# Reviewing a minibinder against a SnoaL-like domain-containing protein

An aspartate on a helix of the target, a SnoaL-like domain-containing protein, marks this binding site. Around it lie tryptophans, an acidic loop and strands with both nonpolar and polar side chains.

Target sequence: MDLITTAEVEAAATRLMTAFAATNTDDYFDCFAPDATFVFHSEPDRLTSRGEYRALWQGWLEDGWRVAGCASSKAHIQIAGPTAVFSHDVKTVIDVAGTKETLHERETIIFTRTESGSVLAVHEHLSPAPASPKENS

Starting 84-residue minibinder: SLGFLTPEDTATIEQLQRRIGGLRARIRELRGEADALKAMAPSDENDAAIKNLEYRMRFLDNFAEQLKQMIERIILKGLREALQ

Folding the sequences together gives this model.
């Protein structure tokens, strides 16, 4: 079992964030394993596959949503064998039908080396940032 | 329109109100689609489509609530300034 490296995790996270910031559906979802799971703070239930999240994302695009900006900070990588825990603060600007909103969130992404040797995300957990809107106003 | 608001704030509120109206119209369309699927025979495909539509409605409703809060903040700021 080959250990995942910090450099590989940094490259994987960069690809994911770049695709997300561009609202590039194919490149973004290529960053995830097919059986990846997702916990979003605005959703009552876990999304249980890449396909389920891709369908939701496609629905958001149809509803007029896009990413207008995305900035990562305070990145931290913890290596655990073939798996890594990537966490960071994320400032995301979304645009829904011409109106922008800025989101301040914490994100944890679990990356792992697959059997093919690729490093893919297998889980994403997204939570609101602890700094309140009053402190960031 | 409220008399204590600047013309710029009034225009911003009107734009946000139009955006909220558009979001609510989209939610109604999605609800109609979900209701139509719920009236059909159950299937794994229909259940997945209903779940997708319900998540999208929730997302749009949360976004509309955030826009309402922006309007409330503008009004409160204008009121505070008028009362100083």
């Amino acid at each position: 079992m080959d250990l995942i490296t910090t450099a590989e995790v940094e490259a994987a996270a960069t690809r994911l964030m770049t695709a997300f910031a561009a609202t590039n559906t194919d490149d973004y979802f290529d960053c995830f394993a097919p059986d990846a799971t997702f916990v979003f703070h605005s959703e009552p239930d876990r999304l249980t596959s890449r396909g389920e999240y891709r369908a939701l994302w496609q629905g958001w695009l149809e509803d007029g949503w896009r990413v207008a900006g995305c900035a990562s900070s305070k990145a931290h990588i913890q290596i655990a064998g073939p798996t890594a825990v990537f966490s960071h603060d994320v400032k995301t600007v979304i645009d829904v039908a011409g109106t922008k909103e800025t989101l301040h969130e914490r994100e944890t992404i679990i990356f792992t080396r697959t059997e093919s040797g690729s490093v893919l995300a297998v889980h994403e957990h997204l939570s609101p940032a602890p700094a309140s809107p009053k402190e960031n106003s | 329109s409220l008399g204590f608001l600047t013309p710029e704030d009034t225009a911003t509120i009107e734009q946000l109100q139009r955006r909220i109206g558009g979001l609510r119209a989209r939610i109604r369309e999605l609800r109609g689609e979900a209701d139509a699927l719920k009236a059909m025979a159950p299937s794994d495909e229909n259940d997945a489509a209903i779940k997708n539509l319900e998540y999208r409605m929730r997302f749009l409703d949360n976004f509309a609530e955030q826009l309402k809060q922006m309007i409330e903040r503008i009004i409160l700021k204008g009121l505070r300034e008028a009362l100083q």

The binder meets the site mainly through its second helix. All structures and binding effects here are computed, so however plausible, none is a measurement. Each mutant adds one edit to the best design so far, called the reference, and is compared with it.

## Arginine 26 to asparagine

Arg26, on the binder's first helix, forms a salt bridge with target Asp63. Changing it to asparagine decreases predicted affinity, so the reference stands. The mutant has no reliable modelled pose, but a short, neutral amide probably cannot replace arginine's reach and charge.

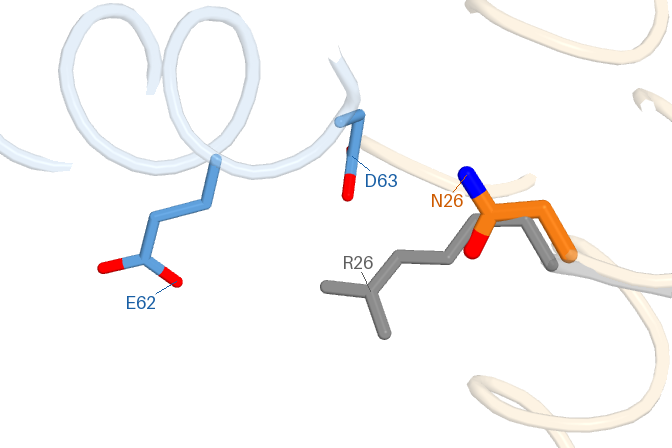
Arginine 26 to asparagine, with the old side chain gray, the new one orange, and target Glu62 and Asp63 blue. The close-ups each come from a single predicted structure, whose polar contacts are dashed; the discussion ignores those that don't recur across predictions.

## Leucine 67 to valine

Leu67, on the binder's second helix, rests against target Thr99. With valine, the predicted grip tightens greatly, and this mutant becomes the reference. Val67 only grazes Thr99, while binder Phe59 shifts from target Trp60 to Ile94. A shorter side chain may let the helix settle more comfortably against the strand.

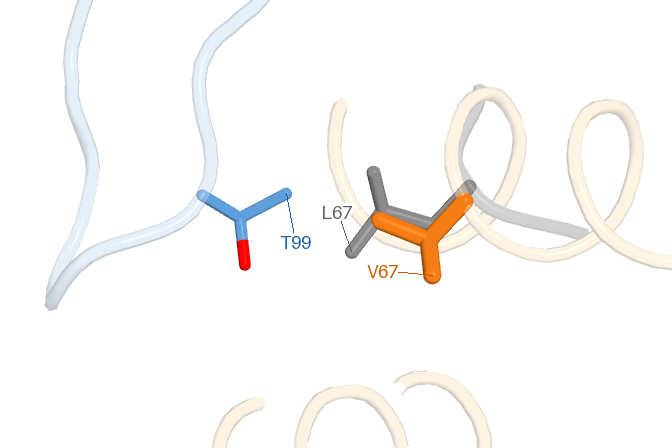
Leucine 67 to valine, beside target Thr99.

## Leucine 60 to phenylalanine

Binder Leu60 lies against target Asp63. Phenylalanine at this second-helix position is predicted to disfavor binding strongly, and leucine stays. No dependable pose emerges, so crowding by the larger ring is only a possibility.

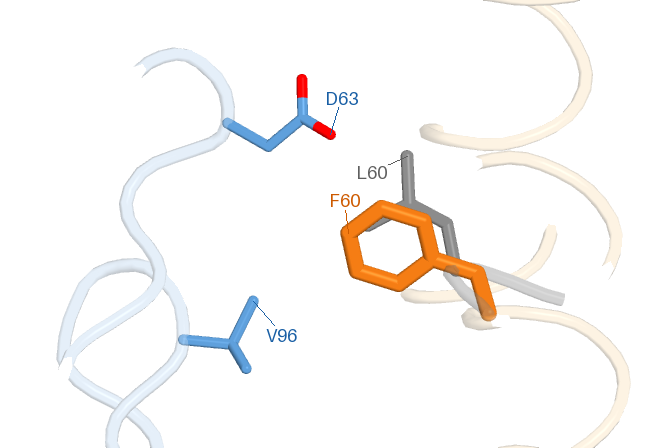
Leucine 60 to phenylalanine, near target Asp63 and Val96.

## Lysine 51 to asparagine

Lys51, on the binder's second helix, forms a salt bridge with target Glu52 and hydrogen-bonds to the backbone of target Arg46. In the modelled complex, the asparagine mutant binds less favorably than the reference and is dropped. Asn51 makes no lasting target contact, and binder Phe59 returns from target Ile94 to Trp60. The lost contacts may matter, but so may asparagine's poor fit to a helix.

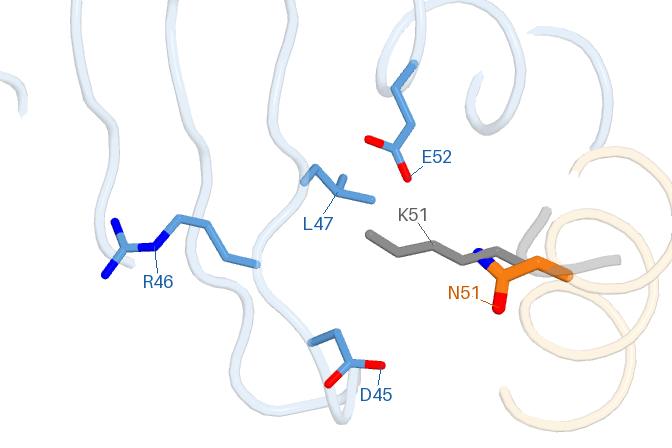
Lysine 51 to asparagine, near target Arg46 and Glu52.

## Phenylalanine 59 to tyrosine

Phe59, on the binder's second helix, nestles against target Trp65 and Ile94. Once it becomes tyrosine, the predicted interaction is roughly preserved, and the reference stands. Tyr59 touches target Trp60 and Trp65, hydrogen-bonding to the latter, while binder Leu23 reaches target Val96. The ring probably does the work, with the new bond merely offsetting the cost of taking a hydroxyl out of water.

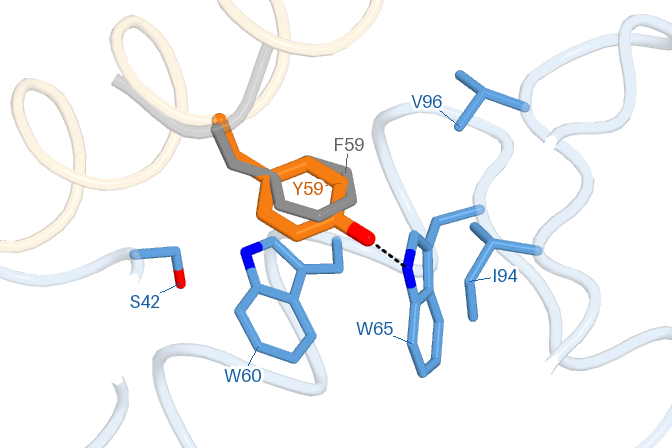
Phenylalanine 59 to tyrosine, among target Trp60, Trp65 and Ile94.

## Valine 67 to glutamine

Binder Val67 makes only glancing contact with target Thr99. The change to glutamine decreases predicted affinity, so valine stays. Gln67 touches Thr99 just as lightly, leaving the result unexplained by contacts. With leucine also behind valine, the position seems to prefer a compact side chain.

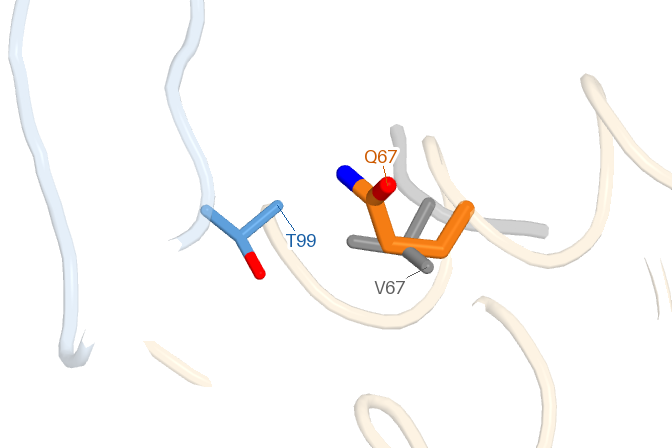
Valine 67 to glutamine, beside target Thr99.

## Phenylalanine 63 to leucine

Phe63, on the binder's second helix, spans target strand residues Ile94, Val96, Thr99 and Glu101. The leucine mutant's predicted grip loosens sharply, and it is set aside. Leu63 keeps the other partners but misses Ile94, and binder Arg19 loses its hydrogen bond to Thr99. Covering this surface apparently takes the ring's breadth as well as its nonpolar character.

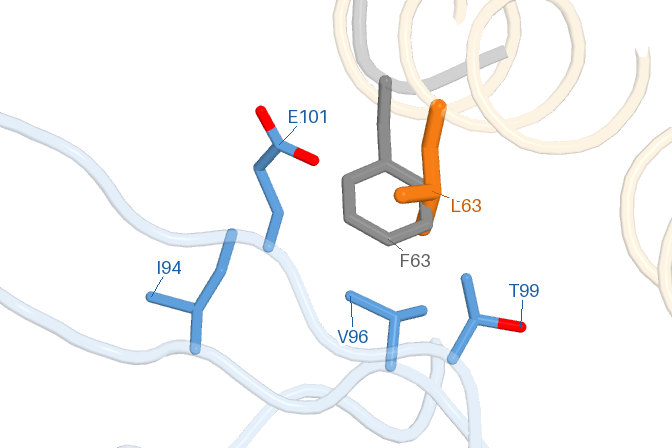
Phenylalanine 63 to leucine, against target Ile94, Val96, Thr99 and Glu101.

## Arginine 58 to histidine

Arg58, on the binder's second helix, forms a salt bridge with Glu43 and leans on Pro44 in the target's acidic loop. Histidine here is predicted to favor binding and enters the reference. His58 keeps the Pro44 contact without the salt bridge. Binder Phe59 trades target Ile94 for Trp60, and binder Arg19 loses its hydrogen bond to target Thr99. A compact ring may suit the proline better than a long, flexible chain does.

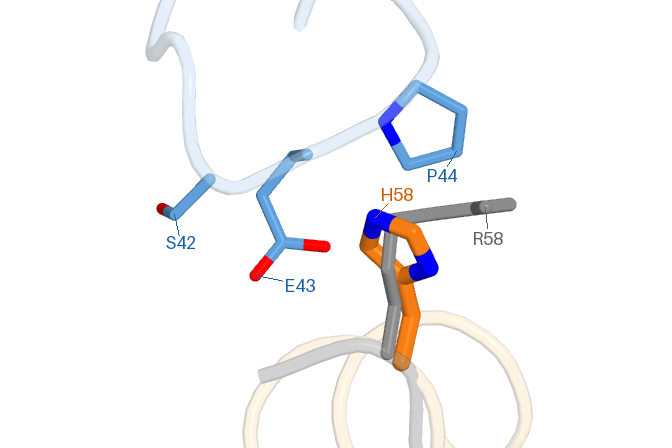
Arginine 58 to histidine, beside target Ser42, Glu43 and Pro44.

## Phenylalanine 59 to arginine

Binder Phe59 now sits against target Trp60 and Trp65. As modelled, the arginine mutant binds far less favorably than the reference and is discarded. Its pose is uncertain. Since tyrosine is tolerated, this patch probably prefers an uncharged aromatic ring to a charge that is costly to bury.

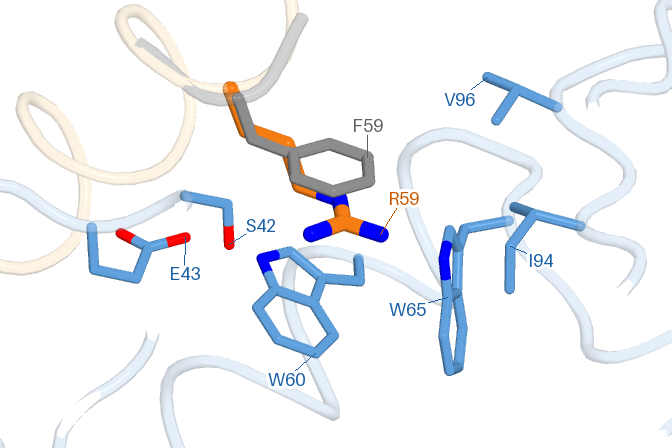
Phenylalanine 59 to arginine, near target Trp60 and Trp65.

## Methionine 70 to histidine

Met70, farther along the binder's second helix, touches target Thr99 and Glu101. Once histidine replaces it, the predicted interaction is strengthened, and the edit is carried forward. His70 lies against Glu101 and hydrogen-bonds to it. Binder Arg19, Leu23 and Gln66 also gain packing with target Thr99, Val96 and Leu103, respectively. A hydrogen-bond donor plausibly suits the carboxylate better than methionine does.

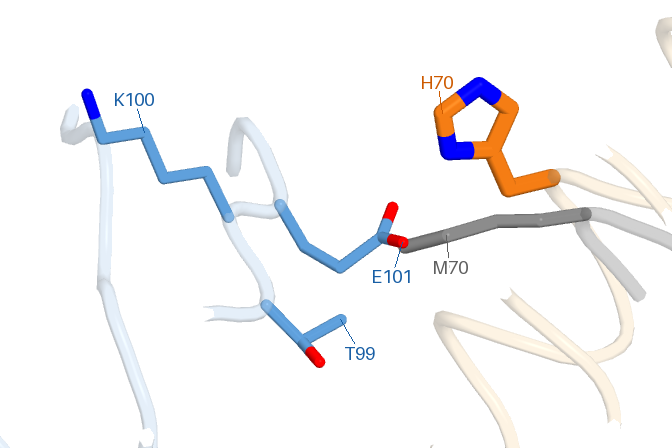
Methionine 70 to histidine, beside target Thr99 and Glu101.

## Leucine 60 to phenylalanine, with His58 and His70 present

Binder Leu60 still touches target Asp63 in the updated reference. The change to phenylalanine decreases predicted affinity, less severely than before, and is not kept. Phe60 contacts target Asp63 and Val96, but binder Leu23 loses Val96, and binder His58 and Phe59 lose target Ser42. The ring seems to gain its contact at its neighbors' expense.

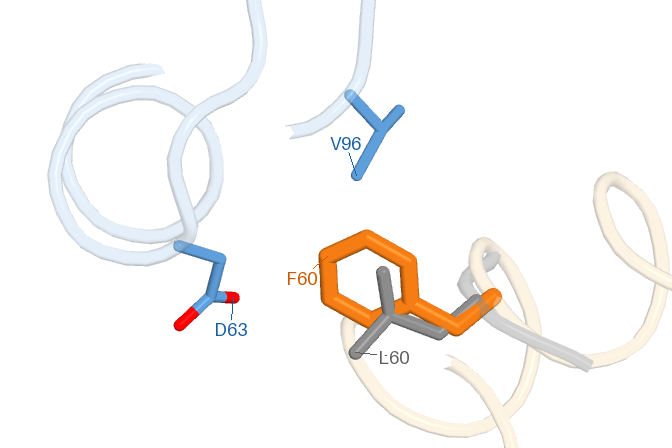
Leucine 60 to phenylalanine, with target Asp63 and Val96.

## Leucine 60 to tyrosine

Tyrosine puts a hydroxyl-bearing ring where binder Leu60 meets target Asp63. The predicted grip loosens, so leucine remains. Tyr60 touches target Trp60 and hydrogen-bonds to Asp63, yet the same neighboring contacts with Val96 and Ser42 disappear. The added bond apparently cannot pay for the bulk.

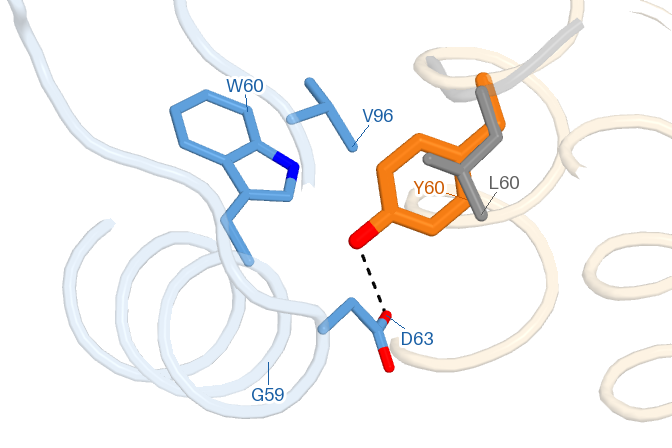
Leucine 60 to tyrosine, near target Trp60 and Asp63.

## Leucine 60 to histidine

Histidine brings a smaller ring than tyrosine to binder Leu60's place beside target Asp63. The edit is predicted to disfavor binding and is dropped. His60 hydrogen-bonds to Asp63 and binder Leu23 keeps its contact, but binder His58 and Phe59 again lose target Ser42. Every ring tried here trails leucine, suggesting that rigid, flat side chains disturb how the helix sits.

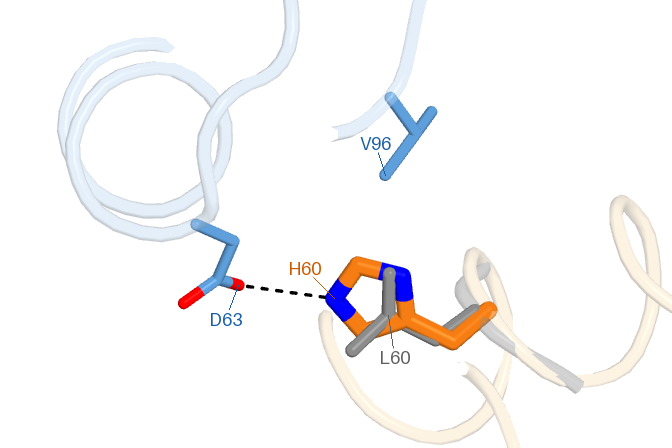
Leucine 60 to histidine, near target Asp63 and Val96.

## Arginine 56 to histidine

Arg56, on the binder's second helix, lies over target Gly59 and forms salt bridges with Glu62 and Asp63. In the computed complex, the histidine mutant binds less favorably than the reference, which stands. His56 keeps Gly59 and hydrogen-bonds to Asp63, but the salt bridges vanish. Elsewhere, the binder gains contacts with target Glu43, Arg46 and Glu52 and loses others with Ser42 and Val96. The acidic pair probably needs a long, positive partner.

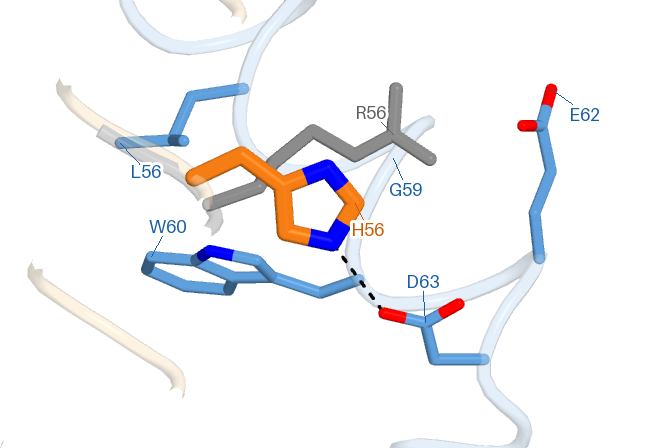
Arginine 56 to histidine, facing target Gly59, Glu62 and Asp63.

## Glycine 21 to alanine

Gly21, on the binder's first helix, has no persistent target contact. Once it becomes alanine, the predicted interaction is essentially preserved, and the reference is unchanged. Ala21 also stays clear of the target, and any helix stabilization brings no evident benefit.

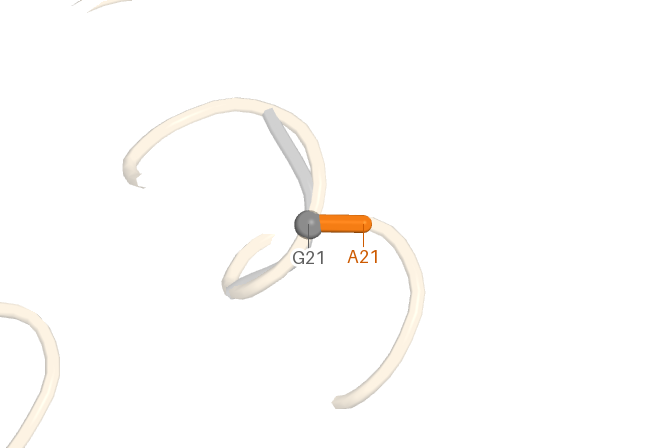
Glycine 21 to alanine, with no target residue close enough to draw.

## Arginine 19 to methionine

Arg19, on the binder's first helix, hydrogen-bonds to target Thr99 and the backbone of Ala97. The change to methionine leaves predicted affinity about level and is not adopted. Met19 retains packing against Thr99 without either bond, suggesting that those bonds add little net benefit.

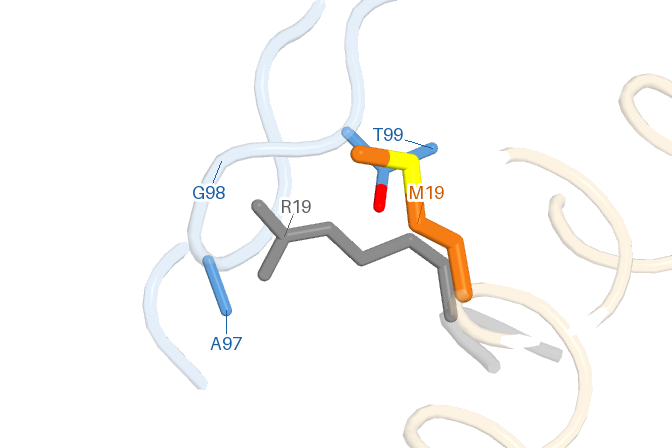
Arginine 19 to methionine, beside target Ala97, Gly98 and Thr99.

## Lysine 51 to methionine

Binder Lys51 pairs with target Glu52. With methionine, the predicted grip neither tightens nor loosens appreciably, so lysine stays. Met51 has no stable target contact, while binder Tyr55 gains a hydrogen bond to target Asp45 and binder His58 loses its bond to target Ser42. The salt bridge thus looks dispensable. Methionine may fare better than asparagine because it suits a helix, although the two mutants have different references.

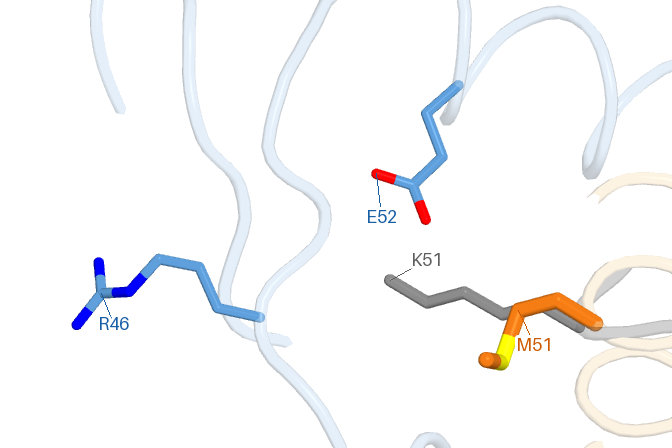
Lysine 51 to methionine, near target Arg46 and Glu52.

## Arginine 56 to serine

Binder Arg56 reaches across target Gly59 to Glu62 and Asp63. Serine here is predicted to disfavor binding heavily, and arginine is retained. The mutant cannot be placed with confidence. Serine lacks both the charge and the reach, which may explain a larger setback than with histidine.

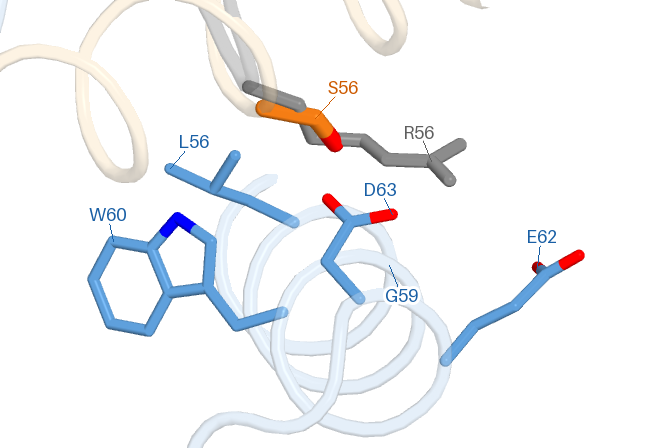
Arginine 56 to serine, overlaid on the reference pose near target Gly59, Glu62 and Asp63.

## The resulting design and what the target wants

The best design combines leucine 67 to valine, arginine 58 to histidine and methionine 70 to histidine. It is predicted to bind far better than the start, with a confidently modelled interface in which binder Val67 rests against target Glu101.

Final sequence: SLGFLTPEDTATIEQLQRRIGGLRARIRELRGEADALKAMAPSDENDAAIKNLEYRMHFLDNFAEQVKQHIERIILKGLREALQ

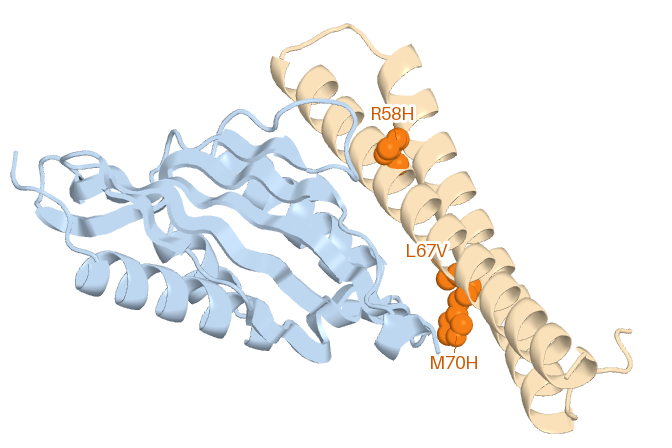
The whole final complex, with the target pale blue, the binder pale orange and side chains that differ from the start as orange spheres.

The predictions favor an aromatic center on the binder: phenylalanine or tyrosine at 59 against target Trp60 and Trp65, and phenylalanine at 63 across the strands. Beside it, they favor arginines at 26 and 56 facing target Asp63, with the latter also reaching Glu62. They prefer leucine at 60, compact valine at 67, histidine at 58 against target Pro44, and histidine at 70 bonded to target Glu101. Binder Tyr55 also packs against the acidic loop, but no mutant tests it.

Binder positions 19 and 51 tolerate methionine, and 21 tolerates alanine. The predictions argue against rings at 60, arginine at 59, leucine at 63, longer side chains at 67, asparagine at 51, and shorter, neutral replacements for the arginines facing target Asp63.